# Fitting an antibody to the mixed charges of CutA

Acids and bases sit side by side on this patch of the bacterial divalent-cation tolerance protein CutA. Arginines and glutamates crowd the end of a helix, which runs into a loop with exposed backbone. An antibody has to replace the water around these polar groups without putting a charge beside the wrong neighbor.

The CutA target: MSEEKPEKATIIVVCCTCPQEKAAELARFVIESQLAACVNILPEVRSIYRWNDKICDETESLLLIKTGQANYAELERSLRERHPYEVPEIVAIPIERGLPDYLQWVASCIGTDACAG

The starting antibody Fv: VH: DVQLQESGPSLVKPSQTLSLTCSVTGDSVSGLNWSWIRKFPGNRLEYMGYVDSSGKYYYNPSLKSRISITRDTSKNQYYLDLNSVTTEDTATYYCANMVGTYWGQGTLVTVSA VL: DIVLTQSPATLSVTPGNSVSLSCRASQSVNFLLHWYQQKSHESPRLLIKYASQLESGIPSRFSGSGSGTDFTLSINSVETEDFGMYFCQQSNNDPRTFGGGTKLEIK

This is the structural model for those sequences.
Amino acid sequence: MSEEKPEKATIIVVCCTCPQEKAAELARFVIESQLAACVNILPEVRSIYRWNDKICDETESLLLIKTGQANYAELERSLRERHPYEVPEIVAIPIERGLPDYLQWVASCIGTDACAG
Amino acid sequence: DVQLQESGPSLVKPSQTLSLTCSVTGDSVSGLNWSWIRKFPGNRLEYMGYVDSSGKYYYNPSLKSRISITRDTSKNQYYLDLNSVTTEDTATYYCANMVGTYWGQGTLVTVSA
Amino acid sequence: DIVLTQSPATLSVTPGNSVSLSCRASQSVNFLLHWYQQKSHESPRLLIKYASQLESGIPSRFSGSGSGTDFTLSINSVETEDFGMYFCQQSNNDPRTFGGGTKLEIK
């Protein structure tokens, strides 16, 4: 049932790759700062890319960060500041649909409501 | 809010080691990326080196093995050591984060007999 | 080392007029070129990052353009507070390097 505003949050998944040794630190930071509700860490991904005309092949971690669209700008700024890379991968993917109870929980962790236990 | 402040001697004799401290408040020194930059008389800027948040260090080859950048997480500080200084190392020294959004006020270091 | 050549070395302008400052790189730096302002007795202030991204808190009269080797900082309707030194800086290659600077002064 719709309540009188505030506006419902649009929930997104933010993908961020990082060195394996930074993954837990970054994930914990965004949760503790209430910039996200949940972070999945894929601890080992293989990244193949071109940089300065060389093909790079590196082992990294991938963070899947569940947050609201309204938090994206501050999340991006905070991640960029802490990320050791010059041009870190930080991209948002909209969630077309999801379990309503889960999406509501995400919104409660990052919005005007505290994430109650 | 992140703030940086340089401290150290304002006068160093030739052949000695110049040692500067950057005190960081508002965030952890181990969580961000930090650099040292100096400005010579005549408005020439030099990027001396940096340490990224993964702990990897990068030094300007013009400084060869004379430069060392270190961190102390317990004091929330990072440091510049420049060995074997000459009068050509006279400059204003700045600490800054790597992306350049936070800067210390700068400290003038004169190398003179 | 990548050499950044800034021109002109000095630019005299009457407040209210617009100006453009040039930075040329000795080899491509892609979009990894940044612009700083430094006034007397102050630390550098980041204006433009990654060629064209305006830093938060910087007036919209500042803009940046270019890629590869040729970059421009534009100031639309210069104000008296804009006088000072302007430096470009590249982060594409280590060592990171600065240009020699352009002094913007009142005509």
């Amino acid at each position: 049932m719709s309540e009188e505003k505030p506006e419902k949050a649009t929930i997104i998944v933010v993908c961020c790759t990082c060195p394996q040794e930074k993954a837990a630190e970054l994930a914990r930071f965004v949760i503790e700062s209430q910039l996200a509700a949940c972070v999945n860490i894929l601890p080992e991904v293989r990244s193949i890319y071109r940089w300065n005309d060389k093909i790079c092949d590196e082992t990294e971690s991938l963070l899947l960060i569940k947050t609201g669209q309204a938090n994206y700008a501050e999340l991006e700024r905070s991640l960029r500041e802490r990320h050791p890379y010059e041009v870190p991968e930080i991209v948002a993917i909209p969630i077309e649909r999801g379990l309503p109870d889960y999406l509501q929980w995400v919104a409660s962790c990052i919005g005007t409501d505290a994430c109650a236990g | 809010d992140v703030q940086l402040q340089e401290s150290g001697p304002s006068l160093v004799k030739p052949s000695q080691t110049l040692s500067l401290t950057c005190s960081v408040t508002g965030d952890s020194v181990s969580g961000l990326n930090w650099s040292w930059i100096r400005k010579f008389p005549g408005n020439r800027l030099e990027y001396m080196g940096y340490v990224d948040s993964s702990g990897k260090y990068y030094y300007n080859p013009s400084l060869k093995s004379r430069i060392s950048i270190t961190r102390d997480t317990s004091k929330n500080q990072y440091y510049l050591d420049l060995n074997s200084v000459t009068t050509e190392d006279t400059a204003t020294y700045y600490c800054a984060n790597m992306v350049g959004t936070y800067w210390g006020q700068g400290t003038l270091v004169t190398v003179s007999a | 080392d990548i050499v950044l050549t800034q021109s002109p070395a000095t630019l005299s302008v009457t407040p209210g007029n617009s100006v453009s400052l040039s930075c040329r790189a000795s080899q491509s730096v892609n979009f990894l070129l940044h612009w700083y302002q430094q006034k007397s007795h102050e630390s550098p202030r980041l204006l433009i990052k990654y060629a064209s991204q305006l830093e938060s808190g910087i007036p919209s009269r500042f803009s940046g353009s270019g890629s590869g080797t040729d970059f421009t900082l534009s100031i639309n309707s210069v104000e008296t507070e804009d006088f000072g030194m302007y430096f470009c800086q590249q982060s594409n290659n280590d060592p990171r390097t600065f240009g020699g600077g352009t002094k913007l002064e009142i005509k």

All structures and binding changes here come from a computational model, with nothing measured. Residues are numbered sequentially along each chain, without an antibody numbering scheme. Each mutant is built on the best design so far, the baseline, and compared with it.

## CDR-H2 and CDR-L1

The first mutant is heavy p.Ser53Tyr, and the predicted verdict is strongly destabilizing for binding. The serine, in CDR-H2, hydrogen bonds to target Lys22 and the backbone of target Arg82. With tyrosine, the model cannot settle on a reliable complex. A plausible reading is that a small hydroxyl can nestle against this backbone where an aromatic ring has no room.

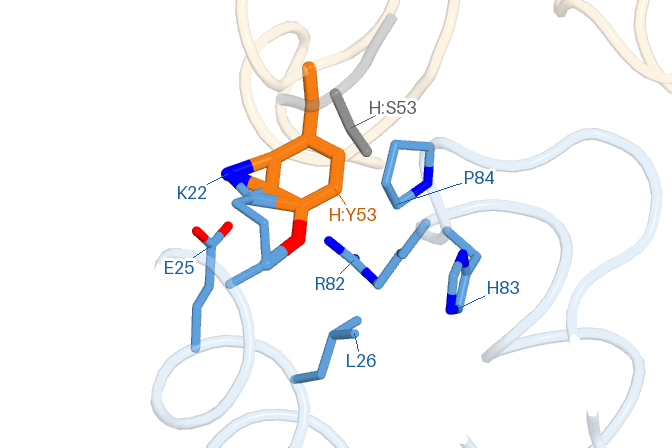
Heavy p.Ser53Tyr near target Lys22, Arg82 and Pro84, with the old side chain in gray, the new one in orange and target residues in blue. Each close-up shows one of several predicted models, with close polar atoms joined by dashes; some don't hold up in repeat predictions, and the text doesn't count them.

With light p.Leu32Phe, affinity is estimated to be far lower than the baseline's. This CDR-L1 leucine rests against target Trp51 and Glu86. Phenylalanine is also hydrophobic, but it yields no trustworthy binding mode, perhaps because its flat, rigid ring fits poorly in a space shaped for a branched chain.

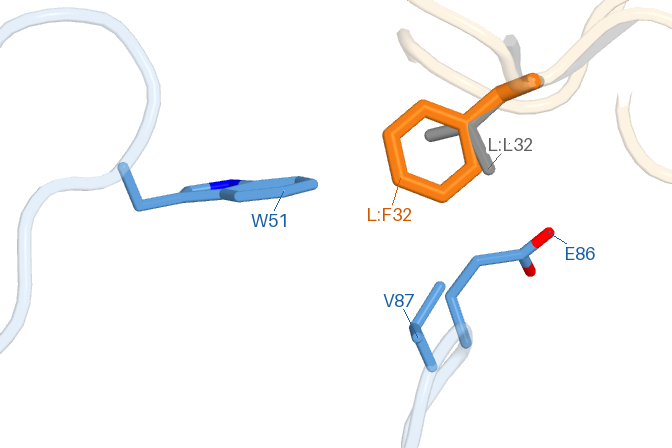
Light p.Leu32Phe beside target Trp51, Glu86 and Val87.

## Around target Glu86 and Arg80

In the model, heavy p.Met98Arg appears to raise affinity. The CDR-H3 methionine only grazes target Pro84 and Glu86. Arginine forms a salt bridge with Glu86 and hydrogen bonds to the target backbone at His83, Pro84 and Tyr85, while light Leu32 picks up contact with target Val87. The guanidinium group probably suits this loop because it can serve a carboxylate and backbone carbonyls at once. This mutant becomes the baseline.

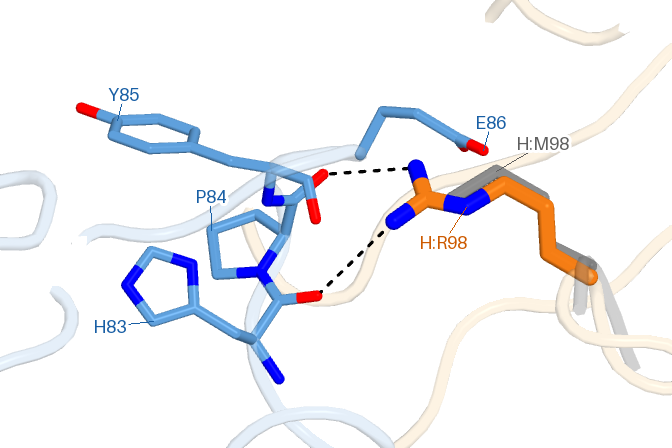
Heavy p.Met98Arg with target His83, Pro84, Tyr85 and Glu86.

Pairing heavy p.Ser53Gly with light p.Tyr50Phe is predicted to destabilize binding severely. Each swap removes a hydroxyl. Glycine gives up the serine's bond to the target Arg82 backbone. In CDR-L2, phenylalanine still lies against target Arg80 but loses the tyrosine's hydrogen bonds to Arg80 and Glu86. Heavy Tyr102 also loses its bond to target Glu81. These missing polar contacts could explain the drop, though neither swap can be blamed individually.

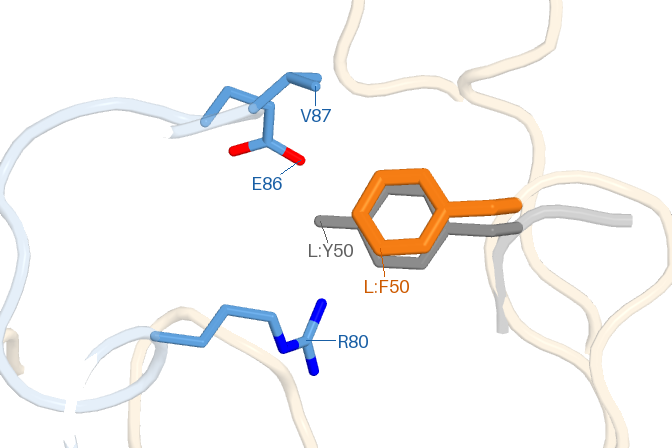
Light p.Tyr50Phe beside target Arg80, Glu86 and Val87.

The mutant combining light p.Ser91Lys and light p.Arg96Lys has a lower estimated affinity than the baseline. Both CDR-L3 residues originally hold target Glu86, the serine by a hydrogen bond and the arginine by a salt bridge. Afterward, light Lys91 makes a salt bridge while light Lys96 hardly reaches the glutamate. Adding positive charge is apparently no substitute for the original arrangement.

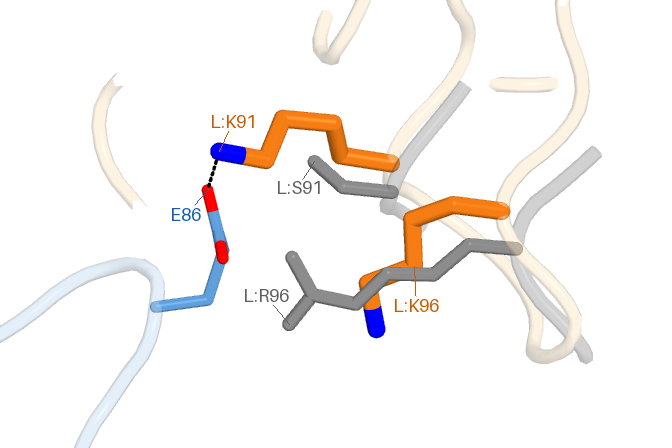
Light p.Ser91Lys and p.Arg96Lys around target Glu86.

Light p.Tyr50Arg seems to leave predicted affinity about where it was. Arginine keeps the packing against target Arg80, but drops the tyrosine's hydrogen bonds and brings like charges together. The contacts do not explain why this costs so little. The result does caution against blaming the earlier glycine and phenylalanine mutant on the tyrosine's lost bonds alone. The baseline keeps its tyrosine.

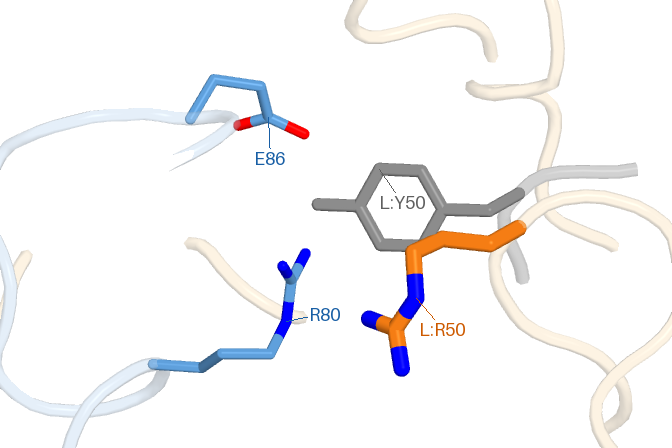
Light p.Tyr50Arg beside target Arg80 and Glu86.

## The helix end and its neighbors

For heavy p.Ser53Trp, the computed verdict is heavily destabilizing. In the baseline, serine bonds to the target Arg82 backbone, whereas tryptophan leaves the model without a dependable placement for the antibody. This echoes tyrosine at the same position and supports the inference that space is tight.

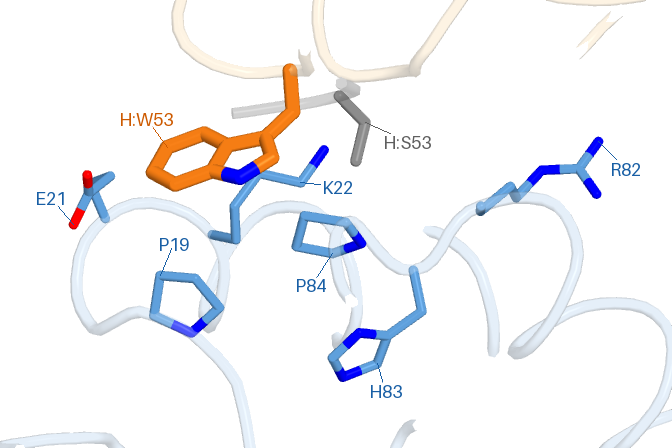
Heavy p.Ser53Trp among target Pro19, Glu21, Lys22, Arg82, His83 and Pro84.

Heavy p.Asn33Thr together with heavy p.Arg98His puts estimated affinity far below the baseline's. The CDR-H1 asparagine bonds to the target backbone at Glu81 and His83, and the arginine grips the adjoining loop. No convincing complex emerges for the mutant. Histidine is shorter than arginine and usually uncharged, so it may be unable to hold target Glu86, but the threonine's share of the loss is unknown.

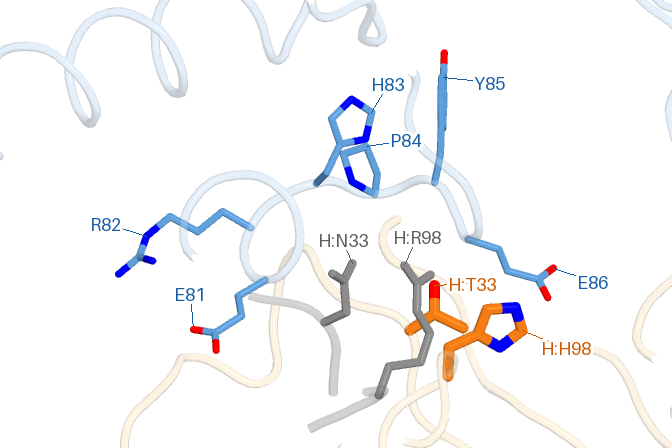
Heavy p.Arg98His and p.Asn33Thr along target residues Glu81 to Glu86.

It would seem from the model that heavy p.Gly31Ala leaves affinity higher. Glycine and alanine alike only brush target Lys22, Glu25 and Arg82. Elsewhere, heavy Arg98 loses its bond to the target His83 backbone, and light Leu32 slips off target Val87. The contacts therefore offer no explanation. Alanine may steady CDR-H1 by limiting backbone freedom, though that is conjecture. The swap joins heavy Arg98 in the baseline.

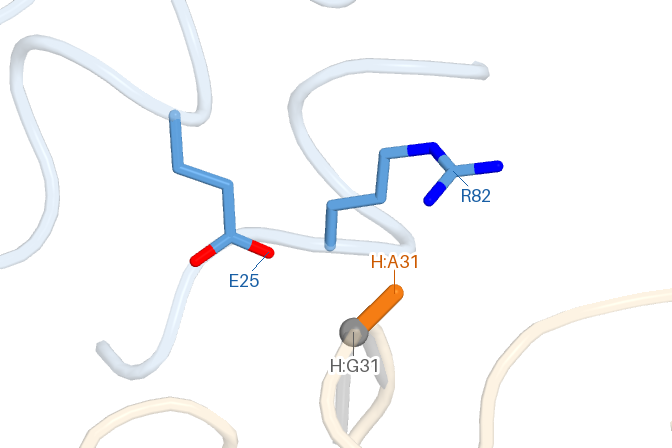
Heavy p.Gly31Ala near target Glu25 and Arg82.

Tried on this baseline, light p.Tyr50Arg is predicted to be neutral for binding. Arginine again lies against target Arg80, like charge and all, without the tyrosine's hydrogen bonds. Light Leu32 regains target Val87, light Asn92 loses a bond to target Asn52, and heavy Asp27 no longer sits close to the like charge of target Glu81. These shifts may offset one another, and the swap is not kept.

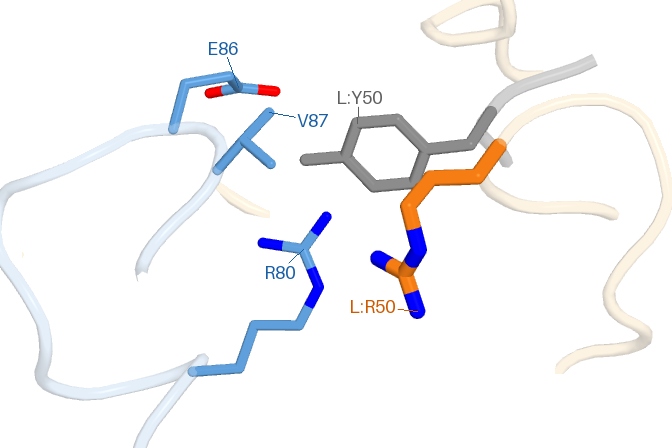
Light p.Tyr50Arg with target Arg80, Glu86 and Val87.

The heavy p.Asn33His mutant's affinity is estimated to be much lower than the baseline's. Asparagine here bonds to the target His83 backbone. Histidine keeps that bond, adds one to the Arg82 backbone and presses against Arg82, His83 and Pro84. However, heavy Asp52 loses its packing on target Pro84, and light Asn92 its bond to target Asn52. The ring may be making its own contacts by wedging the surrounding surfaces apart.

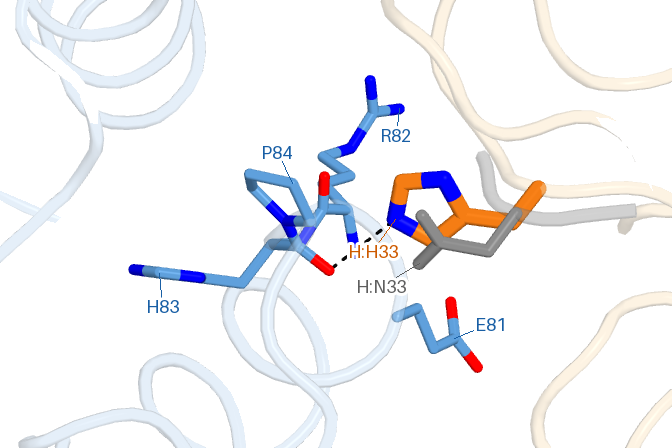
Heavy p.Asn33His against target Glu81, Arg82, His83 and Pro84.

Heavy p.Asn33Gly appears to leave modelled affinity roughly unchanged. Glycine forfeits the asparagine's backbone bond and scarcely meets target Glu81. Meanwhile, heavy Val99 settles against target Arg80 and Glu81, and heavy Arg98 trades its bond to the target Pro84 backbone for one to His83. Set beside histidine, this suggests that the position tolerates a gap better than extra bulk. Asparagine stays in the baseline.

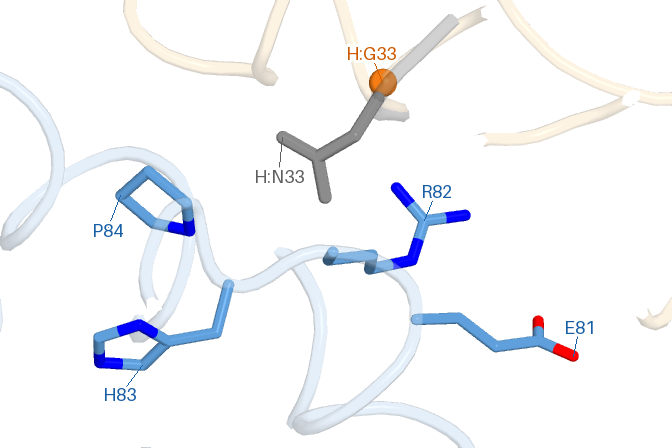
Heavy p.Asn33Gly beside target Glu81, Arg82, His83 and Pro84.

## Packing along the helix and loop

Heavy p.Val99Leu with light p.Lys49Asp is predicted to be stabilizing for binding. In CDR-H3, valine hardly reaches target Arg80, while the longer leucine packs against both Arg80 and Glu81. The light framework lysine has no lasting target contact in the baseline, whereas aspartate forms a salt bridge with Arg80. Light Tyr50 loses its hydrogen bond to that arginine. Closer packing and charge pairing could both contribute, and their effects cannot be separated. Both swaps enter the baseline.

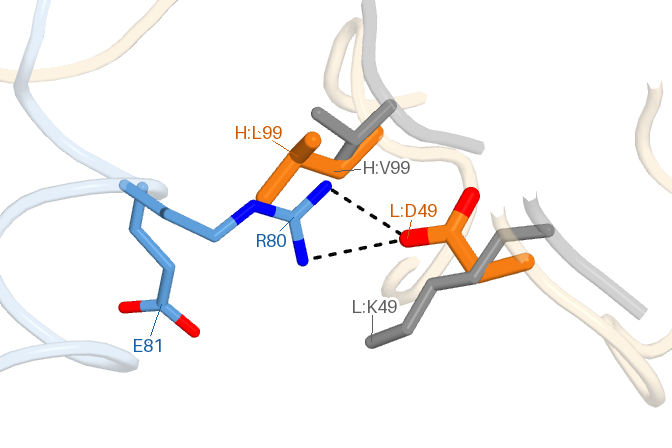
Heavy p.Val99Leu and light p.Lys49Asp beside target Arg80 and Glu81.

Combining heavy p.Asp52Pro and light p.Leu32Val gives a lower estimated affinity than the baseline. Proline packs against target Pro84 as the aspartate does, and nearby heavy Ser54 gains contacts with target Glu21 and Lys22. The shorter valine retains target Glu86 but loses Trp51. That lost packing is one possible cause, and a proline-induced change in the shape of CDR-H2 is another. The mutant is set aside.

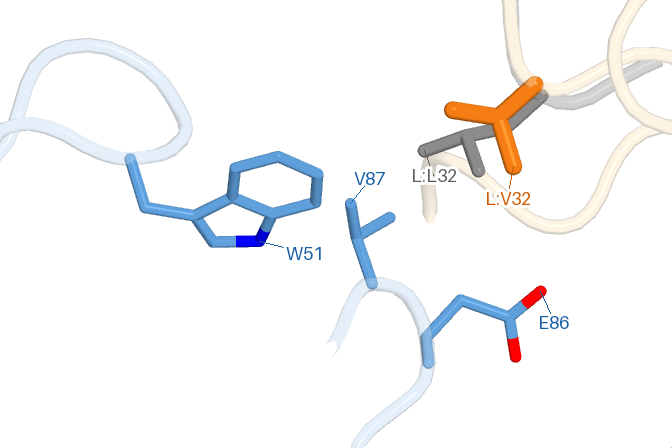
Light p.Leu32Val near target Trp51, Glu86 and Val87.

Heavy p.Leu32Ser looks to lower predicted affinity. This CDR-H1 leucine lies against target Glu81 and Arg82, which serine barely reaches. Heavy Tyr102 also loses its packing on Glu81, and light Leu32 on target Trp51. Charged side chains have hydrocarbon stems, and leucine probably covers these in a way that a small polar residue cannot. The leucine stays.

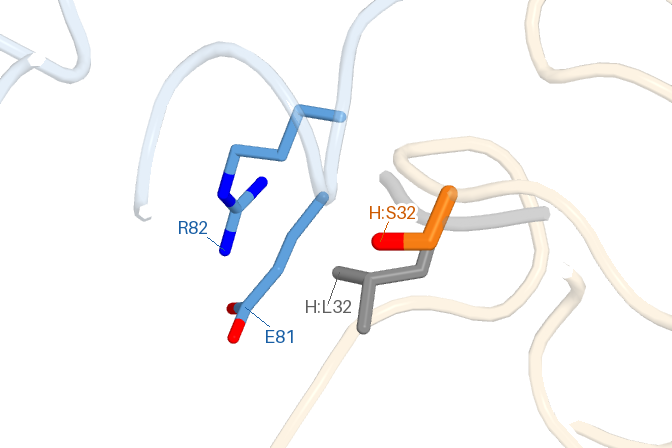
Heavy p.Leu32Ser beside target Glu81 and Arg82.

## What CutA asks of a binder

The best design carries heavy p.Gly31Ala, p.Met98Arg and p.Val99Leu, plus light p.Lys49Asp. It is predicted to bind far better than the starting antibody, with moderate confidence in the modelled interface.

Its sequence: VH: DVQLQESGPSLVKPSQTLSLTCSVTGDSVSALNWSWIRKFPGNRLEYMGYVDSSGKYYYNPSLKSRISITRDTSKNQYYLDLNSVTTEDTATYYCANRLGTYWGQGTLVTVSA VL: DIVLTQSPATLSVTPGNSVSLSCRASQSVNFLLHWYQQKSHESPRLLIDYASQLESGIPSRFSGSGSGTDFTLSINSVETEDFGMYFCQQSNNDPRTFGGGTKLEIK

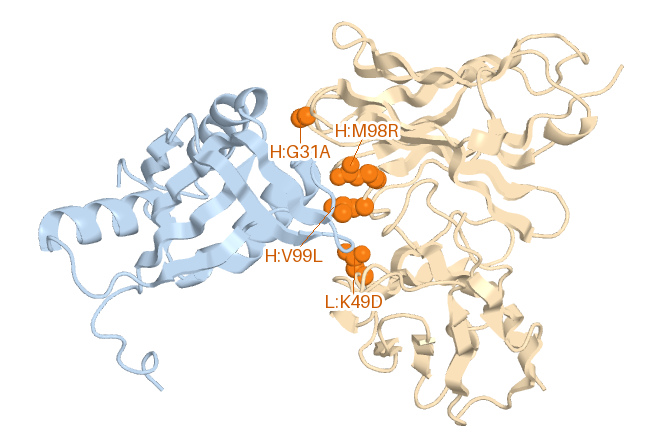
The final complex, with the target in pale blue, the binder in pale orange and side chains that differ from the start as orange spheres.

The predictions favor surrounding target Glu86 with well-placed donors: arginine at heavy 98, which also bonds to the loop's backbone, and the original serine and arginine at light 91 and 96. On the helix, they favor acids facing the target arginines, with light Asp49 at Arg80 and the untested heavy Asp27 at Arg82. Leucines at heavy 32 and 99 cover the stems of the charged residues, while light Leu32 meets target Trp51. The support for light Asp49 and heavy Leu99 applies only to the pair.

Near the helix end, the model prefers small residues: alanine at heavy 31, serine at heavy 53, and asparagine or glycine at heavy 33. Light 50 accepts tyrosine or arginine. The changes to avoid, on these predictions, are aromatic rings at heavy 33, heavy 53 and light 32, shrinking heavy Leu32 to serine, and replacing the CDR-L3 pair with lysines.